# Reading a nanobody interface on a winged helix-turn-helix protein

The target is an ArnR1-like winged helix-turn-helix domain-containing protein from Methanosarcinaceae, a family of archaea. Structures and binding outcomes alike are model predictions here, and experiments might show something different.

Target sequence: MGVVNIRRSRIDITLDILKIASNGAKKTEIVYGANLNSNITNKYLDMLKQKELIKQQENIFVTTDKGKEYQELAKGLELK

The site combines helical residues, including Arg10, Ile11, Asp12, Lys51, Lys66, Glu69, Tyr70 and Leu73, with a loop from Leu77 to Lys80. Greasy side chains thus sit among charges of both signs.

The binder is a nanobody, numbered sequentially along the chain shown.

Starting nanobody sequence: EVQLVESGGGLVQAGGSLRLSCVASGITLSGDLLAWYRQPPGNERDWVATILEDRTNYADSVKGRFTVSRDNAKNTLYLQMNSLEPEDTATYYCWDHDNRIWGQGTLVTVSS

Backbone model:
């Protein structure tokens, strides 16, 4: 577990990626838009695909319906 | 067998408190996006609260009165309900989004 502070958590990064990919995004758009590097982005995309929150068609990543539900439920989450 | 089982519902007077439990079997809740919903009599199921790791959010109607929490060692999701009002009367369900399963529900009735 990382330090609870002003930096992005894994949850924040996940939500950023799902937002960027809402209407489809290339990996480079996700790397740039989520302020990540290629290796970290690959790890998140692999995890998100495994959880079925994102799907990949060729070079395009698209947030699934399950991913959109995830975003809605996670909307406004705050540290307790 | 995979299931979520809610308990702790019952009849309580307005202003009272109840703690609901949702115990999972056949799956592990740790790391999952979990939520409480409620269905008032004759109405649709409404979102109440969400928890993911150490982060929470609540419906406006319950903020300040309800607290969602989880105990990973007991594989259990909780909802602490304080300052209950008659409008809180509903069947309460837990939801595991990762596994897409609902509990069977526990009835909460708040009398005047």
């Amino acid at each position: 577990m990382g330090v609870v502070n002003i930096r992005r958590s894994r949850i924040d990064i996940t939500l950023d990626i799902l937002k960027i990919a809402s209407n489809g995004a290339k990996k480079t758009e996700i790397v740039y838009g989520a302020n990540l590097n290629s290796n970290i982005t690959n790890k998140y995309l692999d995890m998100l695909k495994q959880k079925e929150l994102i799907k990949q068609q060729e070079n395009i990543f698209v947030t699934t319906d399950k991913g959109k539900e995830y975003q809605e439920l996670a909307k406004g989450l705050e540290l307790k | 067998e995979v299931q979520l089982v809610e308990s702790g519902g019952g009849l309580v007077q307005a202003g009272g408190s109840l703690r609901l439990s949702c115990v999972a079997s056949g799956i592990t809740l740790s790391g999952d996006l979990l939520a409480w919903y409620r269905q008032p009599p004759g109405n649709e199921r409404d979102w109440v609260a969400t928890i993911l790791e150490d982060r929470t959010n609540y419906a406006d109607s319950v903020k300040g009165r309800f607290t969602v929490s989880r105990d990973n060692a007991k594989n259990t999701l909780y909802l602490q309900m304080n300052s209950l009002e008659p409008e809180d009367t509903a069947t309460y369900y837990c939801w595991d989004h990762d596994n897409r399963i609902w509990g069977q529900g526990t009835l909460v009735t708040v009398s005047s």

In the starting model, Leu33 in CDR1 packed on the target's Tyr70 and Leu73. In CDR2, Leu52 met Ile11, Tyr70 and Leu77, while Arg55 formed a salt bridge with Asp12. In CDR3, His97 lay against Lys66, Tyr70 and Leu73, Asp98 paired with Lys51, and Arg100 paired with Glu69. This was the first parent sequence.

## CDR2 over Ile11, Tyr70 and Leu77

For S30E and D32N in CDR1 with L52V in CDR2, the model expected binding to hold, and the parent sequence was kept. Val52 still packed on Ile11 but lost Tyr70 and Leu77. Binder Glu53 gained a salt bridge with Arg10, while Arg55 lost its packing on Ile11. Residue 30 had no steady contact before or after, and Asn32 only grazed Lys51. Valine is smaller than leucine but still hydrophobic, which may be why little changed.

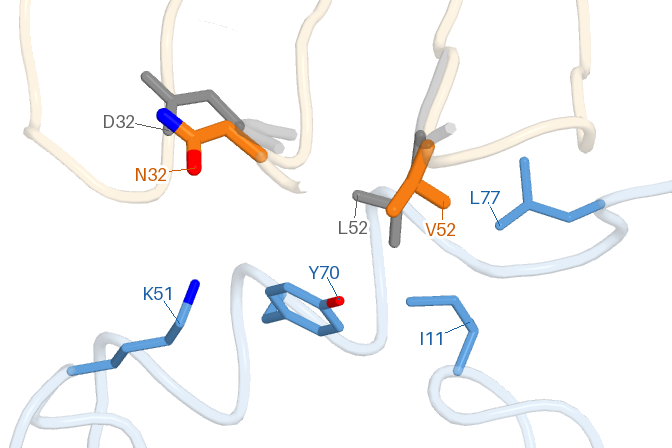
Substitutions L52V and D32N near target residues Ile11, Lys51, Tyr70 and Leu77, with the old side chains in gray, the new in orange and the target in blue. Throughout, dashed lines are the polar contacts of just the one model drawn; the discussion ignores those that don't recur across predictions.

The L52K variant looked, by prediction, like a far worse binder than the parent sequence, which stayed in place. Leu52 had packed on Ile11, Tyr70 and Leu77; with lysine, the model could not settle on a reliable arrangement. A charged side chain probably suits this greasy patch poorly.

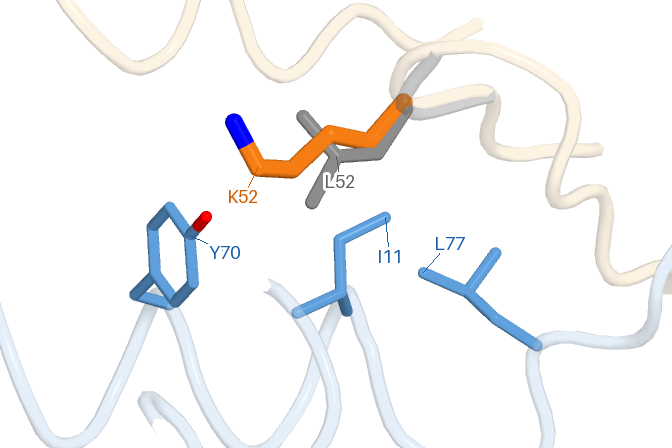
L52K laid onto the earlier design's pose, beside target residues Ile11, Tyr70 and Leu77.

It was T56W, also in CDR2, whose consequences came next: predicted binding held, and the substitution was not carried forward. The backbone pairing between residue 56 and target Glu78 survived, and Trp56 added packing on Lys80. That extra contact apparently counted for little.

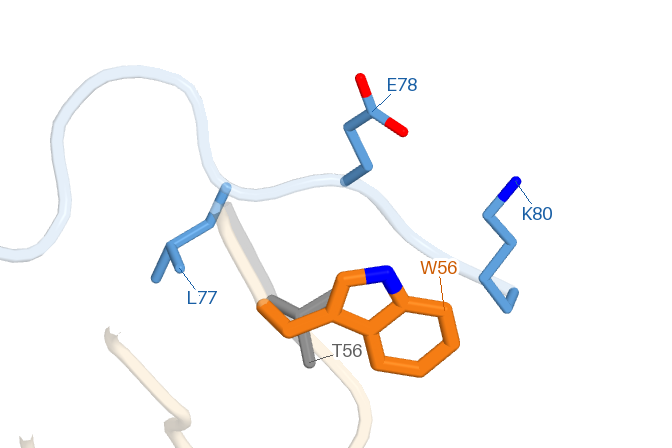
T56W near target residues Leu77, Glu78 and Lys80.

With A35Y in CDR1 and L52P and R55K in CDR2 introduced together, the predicted verdict was severe impairment, so the parent sequence remained. Ala35 had only brushed Leu73, but Leu52 held the greasy patch and Arg55 bound Ser9 and Asp12. No trustworthy pose emerged. Losing leucine's packing may have contributed, though the three changes cannot be separated.

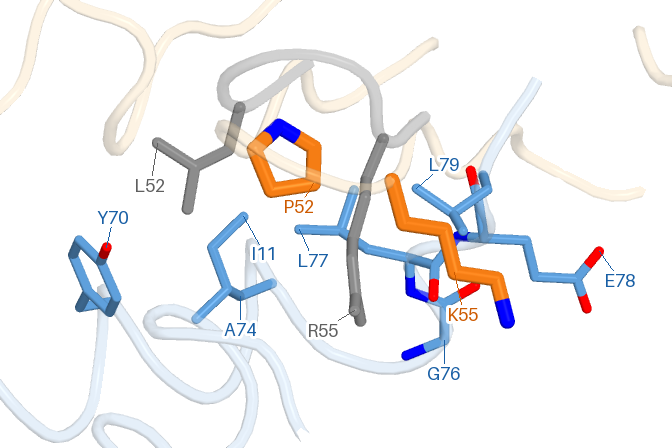
R55K and L52P laid onto the earlier design's pose, near target residues Ile11, Tyr70, Ala74, Gly76, Leu77, Glu78 and Leu79.

## CDR3 beside Lys66, Glu69 and Tyr70

The N57R substitution in CDR2 and H97W in CDR3 together were predicted to enhance affinity for the target, and both entered the parent sequence. Trp97 kept His97's packing on Lys66, Tyr70 and Leu73, added Leu53 and Glu69, and hydrogen-bonded to Glu69 instead of the Lys66 backbone. Arg57 lost Asn57's hydrogen bond to the Lys75 backbone but still packed on Gly76 and Leu77. Elsewhere, binder Asp32 gained a salt bridge with Lys51, and Arg100 lost its packing on Lys66. Tryptophan's larger aromatic surface plausibly helped, but the trial does not isolate it.

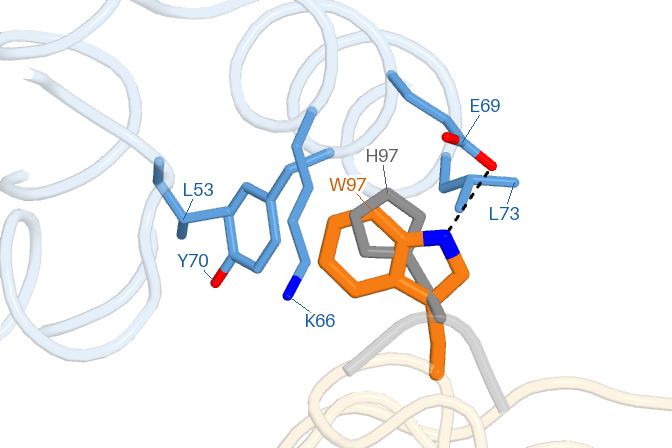
H97W near target residues Leu53, Lys66, Glu69, Tyr70 and Leu73.

Re: T50Y in CDR2 with W97E and R100K in CDR3, this binder was predicted to hold the target much more loosely, and none was kept. Thr50 had packed on Leu77, Trp97 on its broad patch, and Arg100 had paired with Glu69. The modelled complex lost its definition. Swapping a large aromatic ring for an acid is one likely cause among three changes.

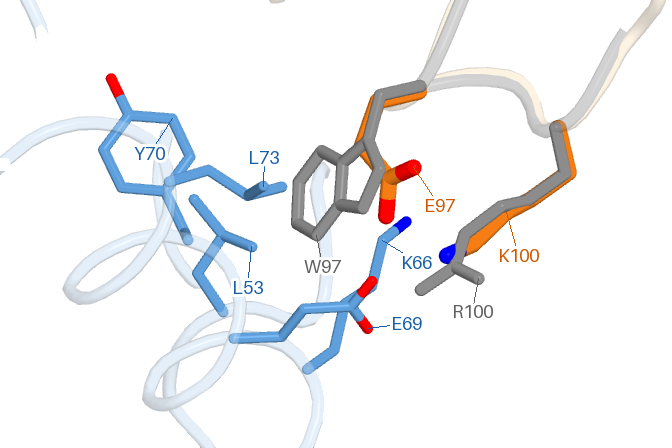
W97E and R100K laid onto the earlier design's pose, beside target residues Leu53, Lys66, Glu69, Tyr70 and Leu73.

## CDR1 and CDR2 from Tyr70 to Lys80

For L33I in CDR1, the model expected binding to rise, and isoleucine joined the parent sequence. Leu33 had by then been packing on Leu73 alone; Ile33 touched both Tyr70 and Leu73. Both side chains are hydrophobic and similar in size, so the gain may reflect a better fit of shape.

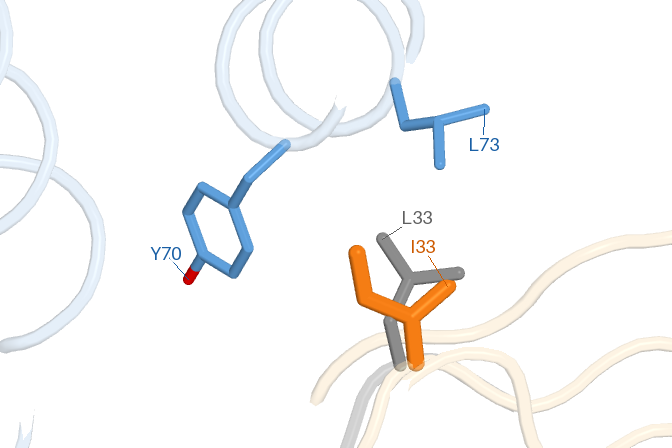
L33I near target residues Tyr70 and Leu73.

The variant with T56Q and R57K, neighbors in CDR2, looked by prediction like neither a better nor a worse binder than the parent sequence, which stood. Gln56 kept the backbone pairing with Glu78 and added packing on Lys80. Lys57 retained only faint contact with Gly76 and Leu77. Lysine preserves arginine's positive charge, which may have limited the effect.

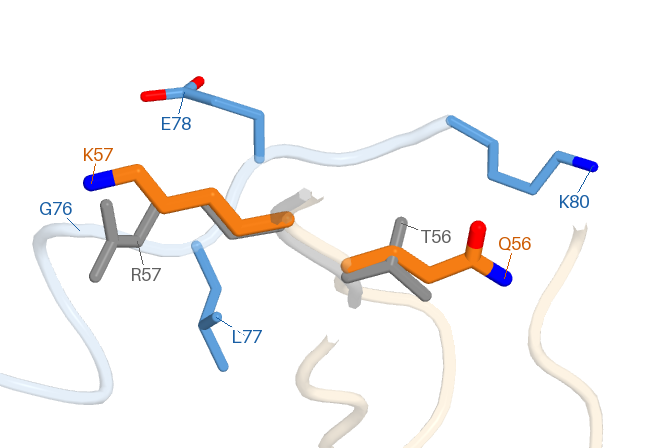
T56Q and R57K near target residues Gly76, Leu77, Glu78 and Lys80.

It was I33L in CDR1 and R55K in CDR2 whose joint consequences followed: predicted binding worsened greatly, and both were dropped. Ile33 had packed on Tyr70 and Leu73; Arg55 had joined a hydrogen bond to Ser9, a salt bridge with Asp12 and packing along the Leu77 loop. The model offered no dependable replacement contacts. Lysine keeps the charge but can form fewer hydrogen bonds than arginine, a possible reason that this pair leaves untested on its own.

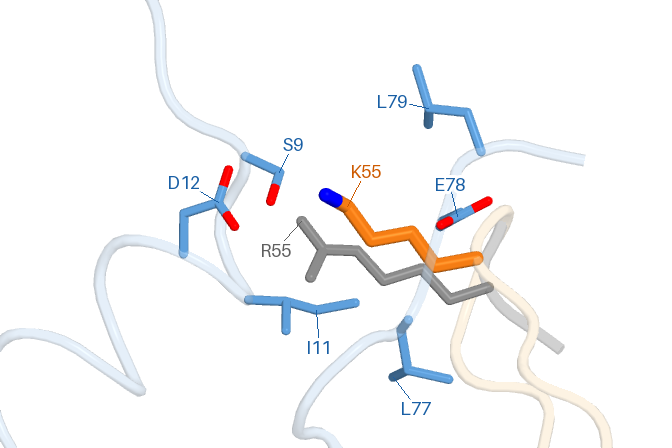
R55K near target residues Ser9, Ile11, Asp12, Leu77, Glu78 and Leu79.

With S30Q introduced in CDR1, the predicted verdict was no change, and serine stayed. Neither side chain made a steady contact with the target, which fits the result.

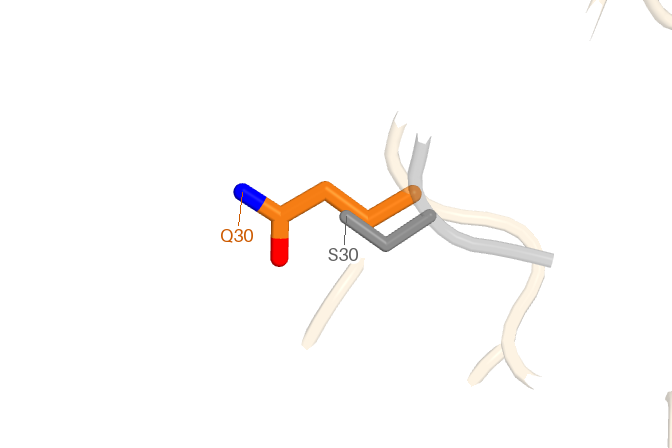
S30Q, with no target residue close enough to be drawn.

The I33L, R57Q and W97H substitutions, one in each CDR, were together predicted to reduce affinity sharply, leaving the parent sequence intact. Leu33 and Gln57 kept the contacts of the residues they replaced. His97 lost Leu53 and Glu69, though its side chain hydrogen-bonded to the Lys66 backbone. Histidine's smaller aromatic surface may explain part of the drop, but the contacts do not fully account for its size.

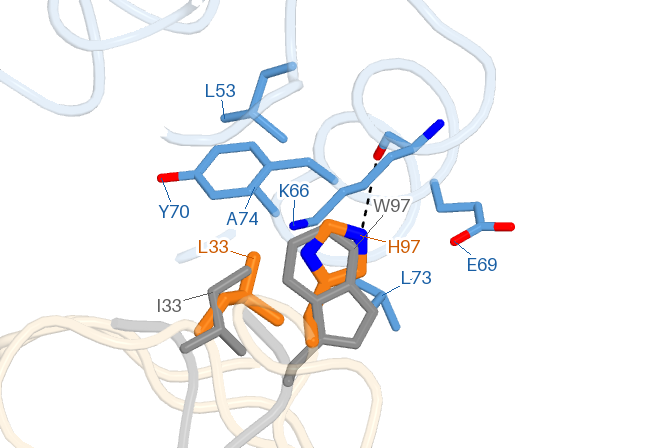
W97H and I33L near target residues Leu53, Lys66, Glu69, Tyr70, Leu73 and Ala74.

Re: R55N in CDR2, the binder was predicted to hold the target far more loosely, so arginine remained. Asn55 kept only its packing on Leu77. The hydrogen bond to Ser9 and salt bridge with Asp12 disappeared, as did the backbone pairings of Asp54 with Lys80 and Thr56 with Glu78. Arg57 also lost Gly76, while Leu52 gained Ala74. Asparagine is shorter and uncharged, so it cannot replace the salt bridge, a likely contributor to the loss.

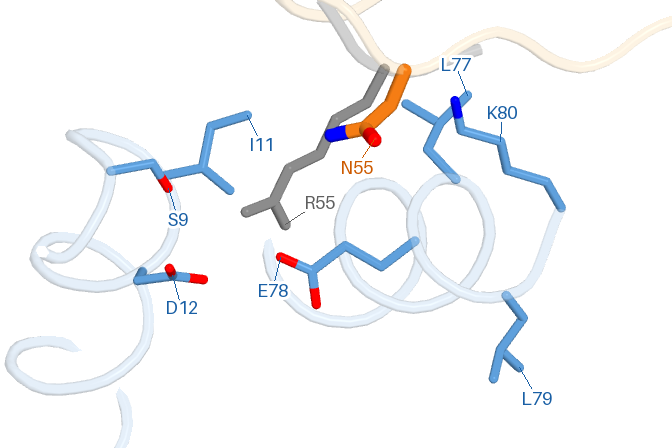
R55N near target residues Ser9, Ile11, Asp12, Leu77, Glu78, Leu79 and Lys80.

## CDR2 and CDR3 among the charged residues

For T50A and D54L in CDR2 with R100Y in CDR3, the model expected binding to fall far, and none was adopted. Ala50 lost Leu77, Leu54 lost the backbone pairing with Lys80, and Tyr100 merely skimmed Lys66 and Glu69. Binder Glu53 also lost its salt bridge with Arg10. Tyrosine lacks arginine's positive charge, so losing the Glu69 salt bridge may have hurt, alongside the other changes.

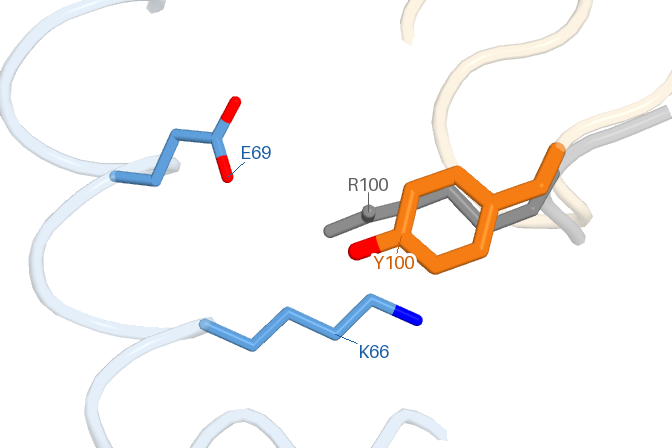
R100Y near target residues Lys66 and Glu69.

The variant with D32N in CDR1, L52I in CDR2 and W97H in CDR3 looked, by prediction, like a far worse binder than the parent sequence, which was retained. Asp32 had paired with Lys51, Leu52 had packed on Ile11, Tyr70 and Leu77, and Trp97 had covered its aromatic patch. The new arrangement was too uncertain to read. Asparagine removes the charge that paired with Lys51, one possible factor of several.

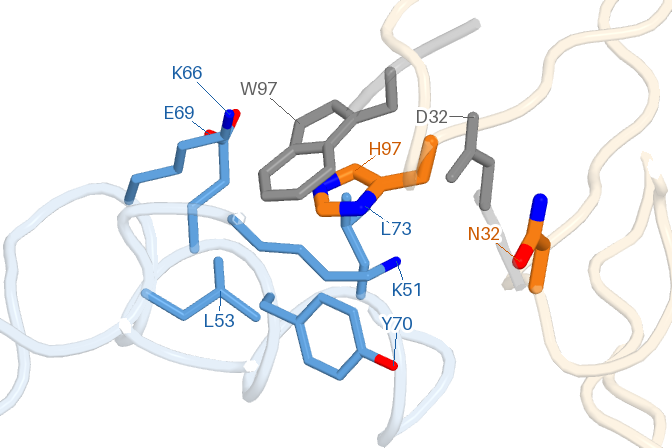
W97H and D32N near target residues Lys51, Leu53, Lys66, Glu69, Tyr70 and Leu73.

It was D54W in CDR2 and W97Y in CDR3 whose consequences were examined next: predicted binding worsened greatly, and the parent sequence stood. Asp54 had paired through its backbone with Lys80, and Trp97 had packed from Leu53 to Leu73. Neither new residue was placed reliably. Tyrosine is aromatic but smaller than tryptophan, which may matter here; the share due to D54W is unknown.

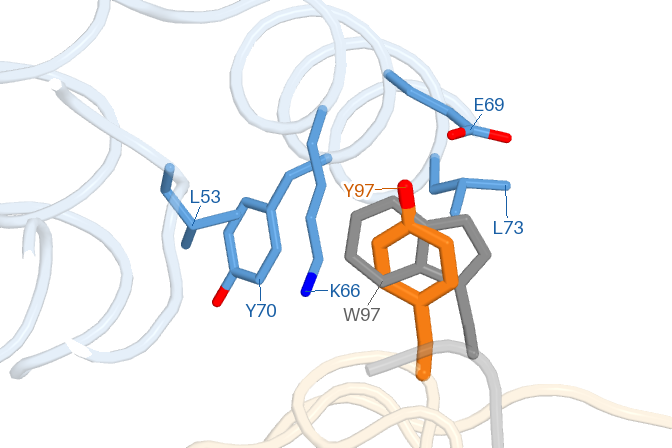
W97Y near target residues Leu53, Lys66, Glu69, Tyr70 and Leu73.

With E53L and R55K in CDR2 and W97Y in CDR3 introduced, the predicted verdict was severe impairment, and all three were set aside. Glu53 had paired with Arg10, Arg55 with Asp12, and Trp97 had packed on Tyr70 and Leu73. No credible pose showed what replaced them. Leucine cannot form Glu53's salt bridge, which may be part of the reason.

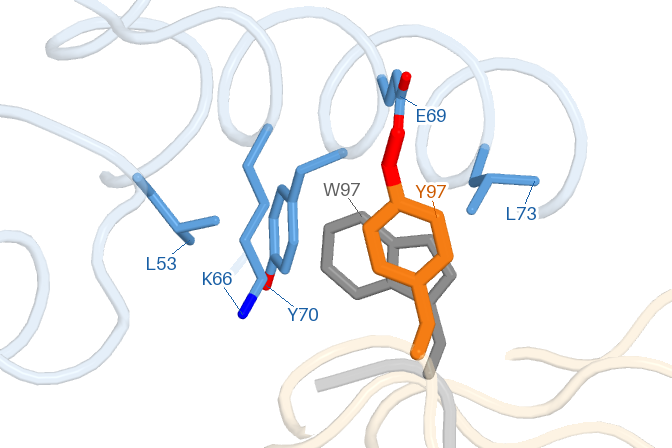
W97Y, from the trial with E53L and R55K, near target residues Leu53, Lys66, Glu69, Tyr70 and Leu73.

The E53D and D54G substitutions in CDR2 and W97F in CDR3 were together predicted to reduce affinity, plainly though not drastically, and were not kept. Phe97 still packed on Lys66, Glu69, Tyr70 and Leu73 but lost Leu53 and the hydrogen bond to Glu69. Asp53 lost the Arg10 salt bridge, and Gly54 lost its backbone pairing with Lys80. Asp32 also released Lys51, and Arg100 no longer sat close to Lys66. Phenylalanine has no polar group to hydrogen-bond with Glu69, a probable part of the cost.

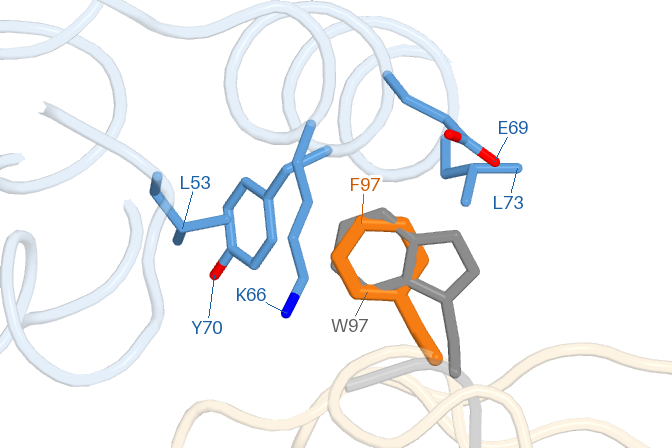
W97F near target residues Leu53, Lys66, Glu69, Tyr70 and Leu73.

## CDR1 and CDR3 around Arg10 and Lys51

Re: S30Q and G31D in CDR1 with D98V in CDR3, the binder was predicted to hold the target more tightly, and all three entered the parent sequence. Gln30 now packed on Arg10 and made a backbone hydrogen bond to Lys51. Asp31, where glycine had only grazed Lys51, formed a salt bridge with Arg10, packed on Met47 and Lys51, and made a backbone hydrogen bond to Tyr70. Val98 gave up Asp98's salt bridge with Lys51 but packed on Lys51 and Tyr70, keeping its backbone hydrogen bond to Lys66.

Nearby, Thr28 gained a backbone hydrogen bond to Lys51, and Arg55 gained one to the Ala74 backbone. Leu52 exchanged Leu77 for Ala74, Glu53 lost Arg10, and Arg57 lost Gly76. An acidic Asp31 suits basic Arg10, a likely contributor. Since S30Q alone had been predicted neutral, the gain probably rests on G31D, D98V or the combination.

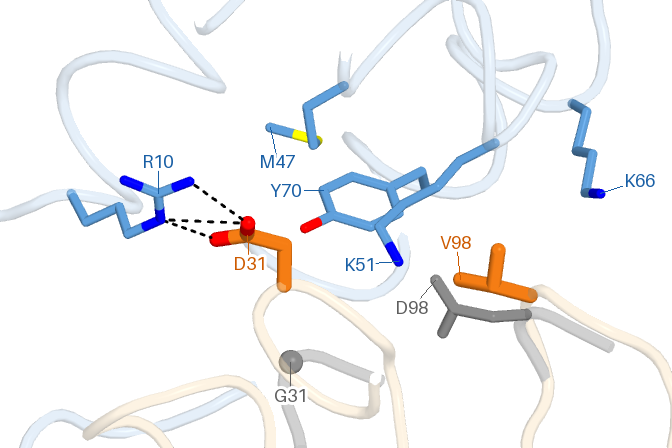
G31D and D98V near target residues Arg10, Met47, Lys51, Lys66 and Tyr70.

This closing trial produced the best design overall, predicted to bind far better than the starting nanobody. It carries S30Q, G31D, L33I, N57R, H97W and D98V.

Final nanobody sequence: EVQLVESGGGLVQAGGSLRLSCVASGITLQDDILAWYRQPPGNERDWVATILEDRTRYADSVKGRFTVSRDNAKNTLYLQMNSLEPEDTATYYCWDWVNRIWGQGTLVTVSS

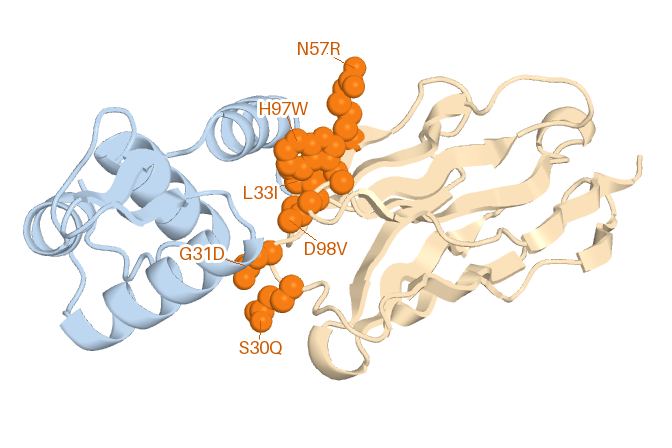
The whole final complex, with the target in pale blue, the binder in pale orange and the side chains that differ from the start as orange spheres.

## What this target wants from a binder

The predictions favor arginine at position 55, reaching Asp12 and the Leu77 loop. Asparagine alone was predicted to be far worse, and lysine appeared only in combinations that fared badly.

At position 97 they favor a large aromatic side chain, with tryptophan the best seen over Lys66, Glu69, Tyr70 and Leu73. Histidine, tyrosine, phenylalanine and glutamate all accompanied losses, though always beside other changes. Position 33 favors isoleucine against Tyr70 and Leu73.

Position 52 calls for a hydrophobic side chain. Lysine there is best avoided, valine was tolerated in company, and the combinations with proline or isoleucine leave those two unresolved.

Near Arg10 and Lys51, acidic residues at 31 and 32 look useful, and valine at 98 was compatible with them. Position 54 is best left as aspartate, since every combination that changed it was predicted to be worse, but its own share is unproven. Positions 56 and 57 seem more forgiving: extra packing on Lys80 brought no predicted gain, and lysine at 57 was tolerated.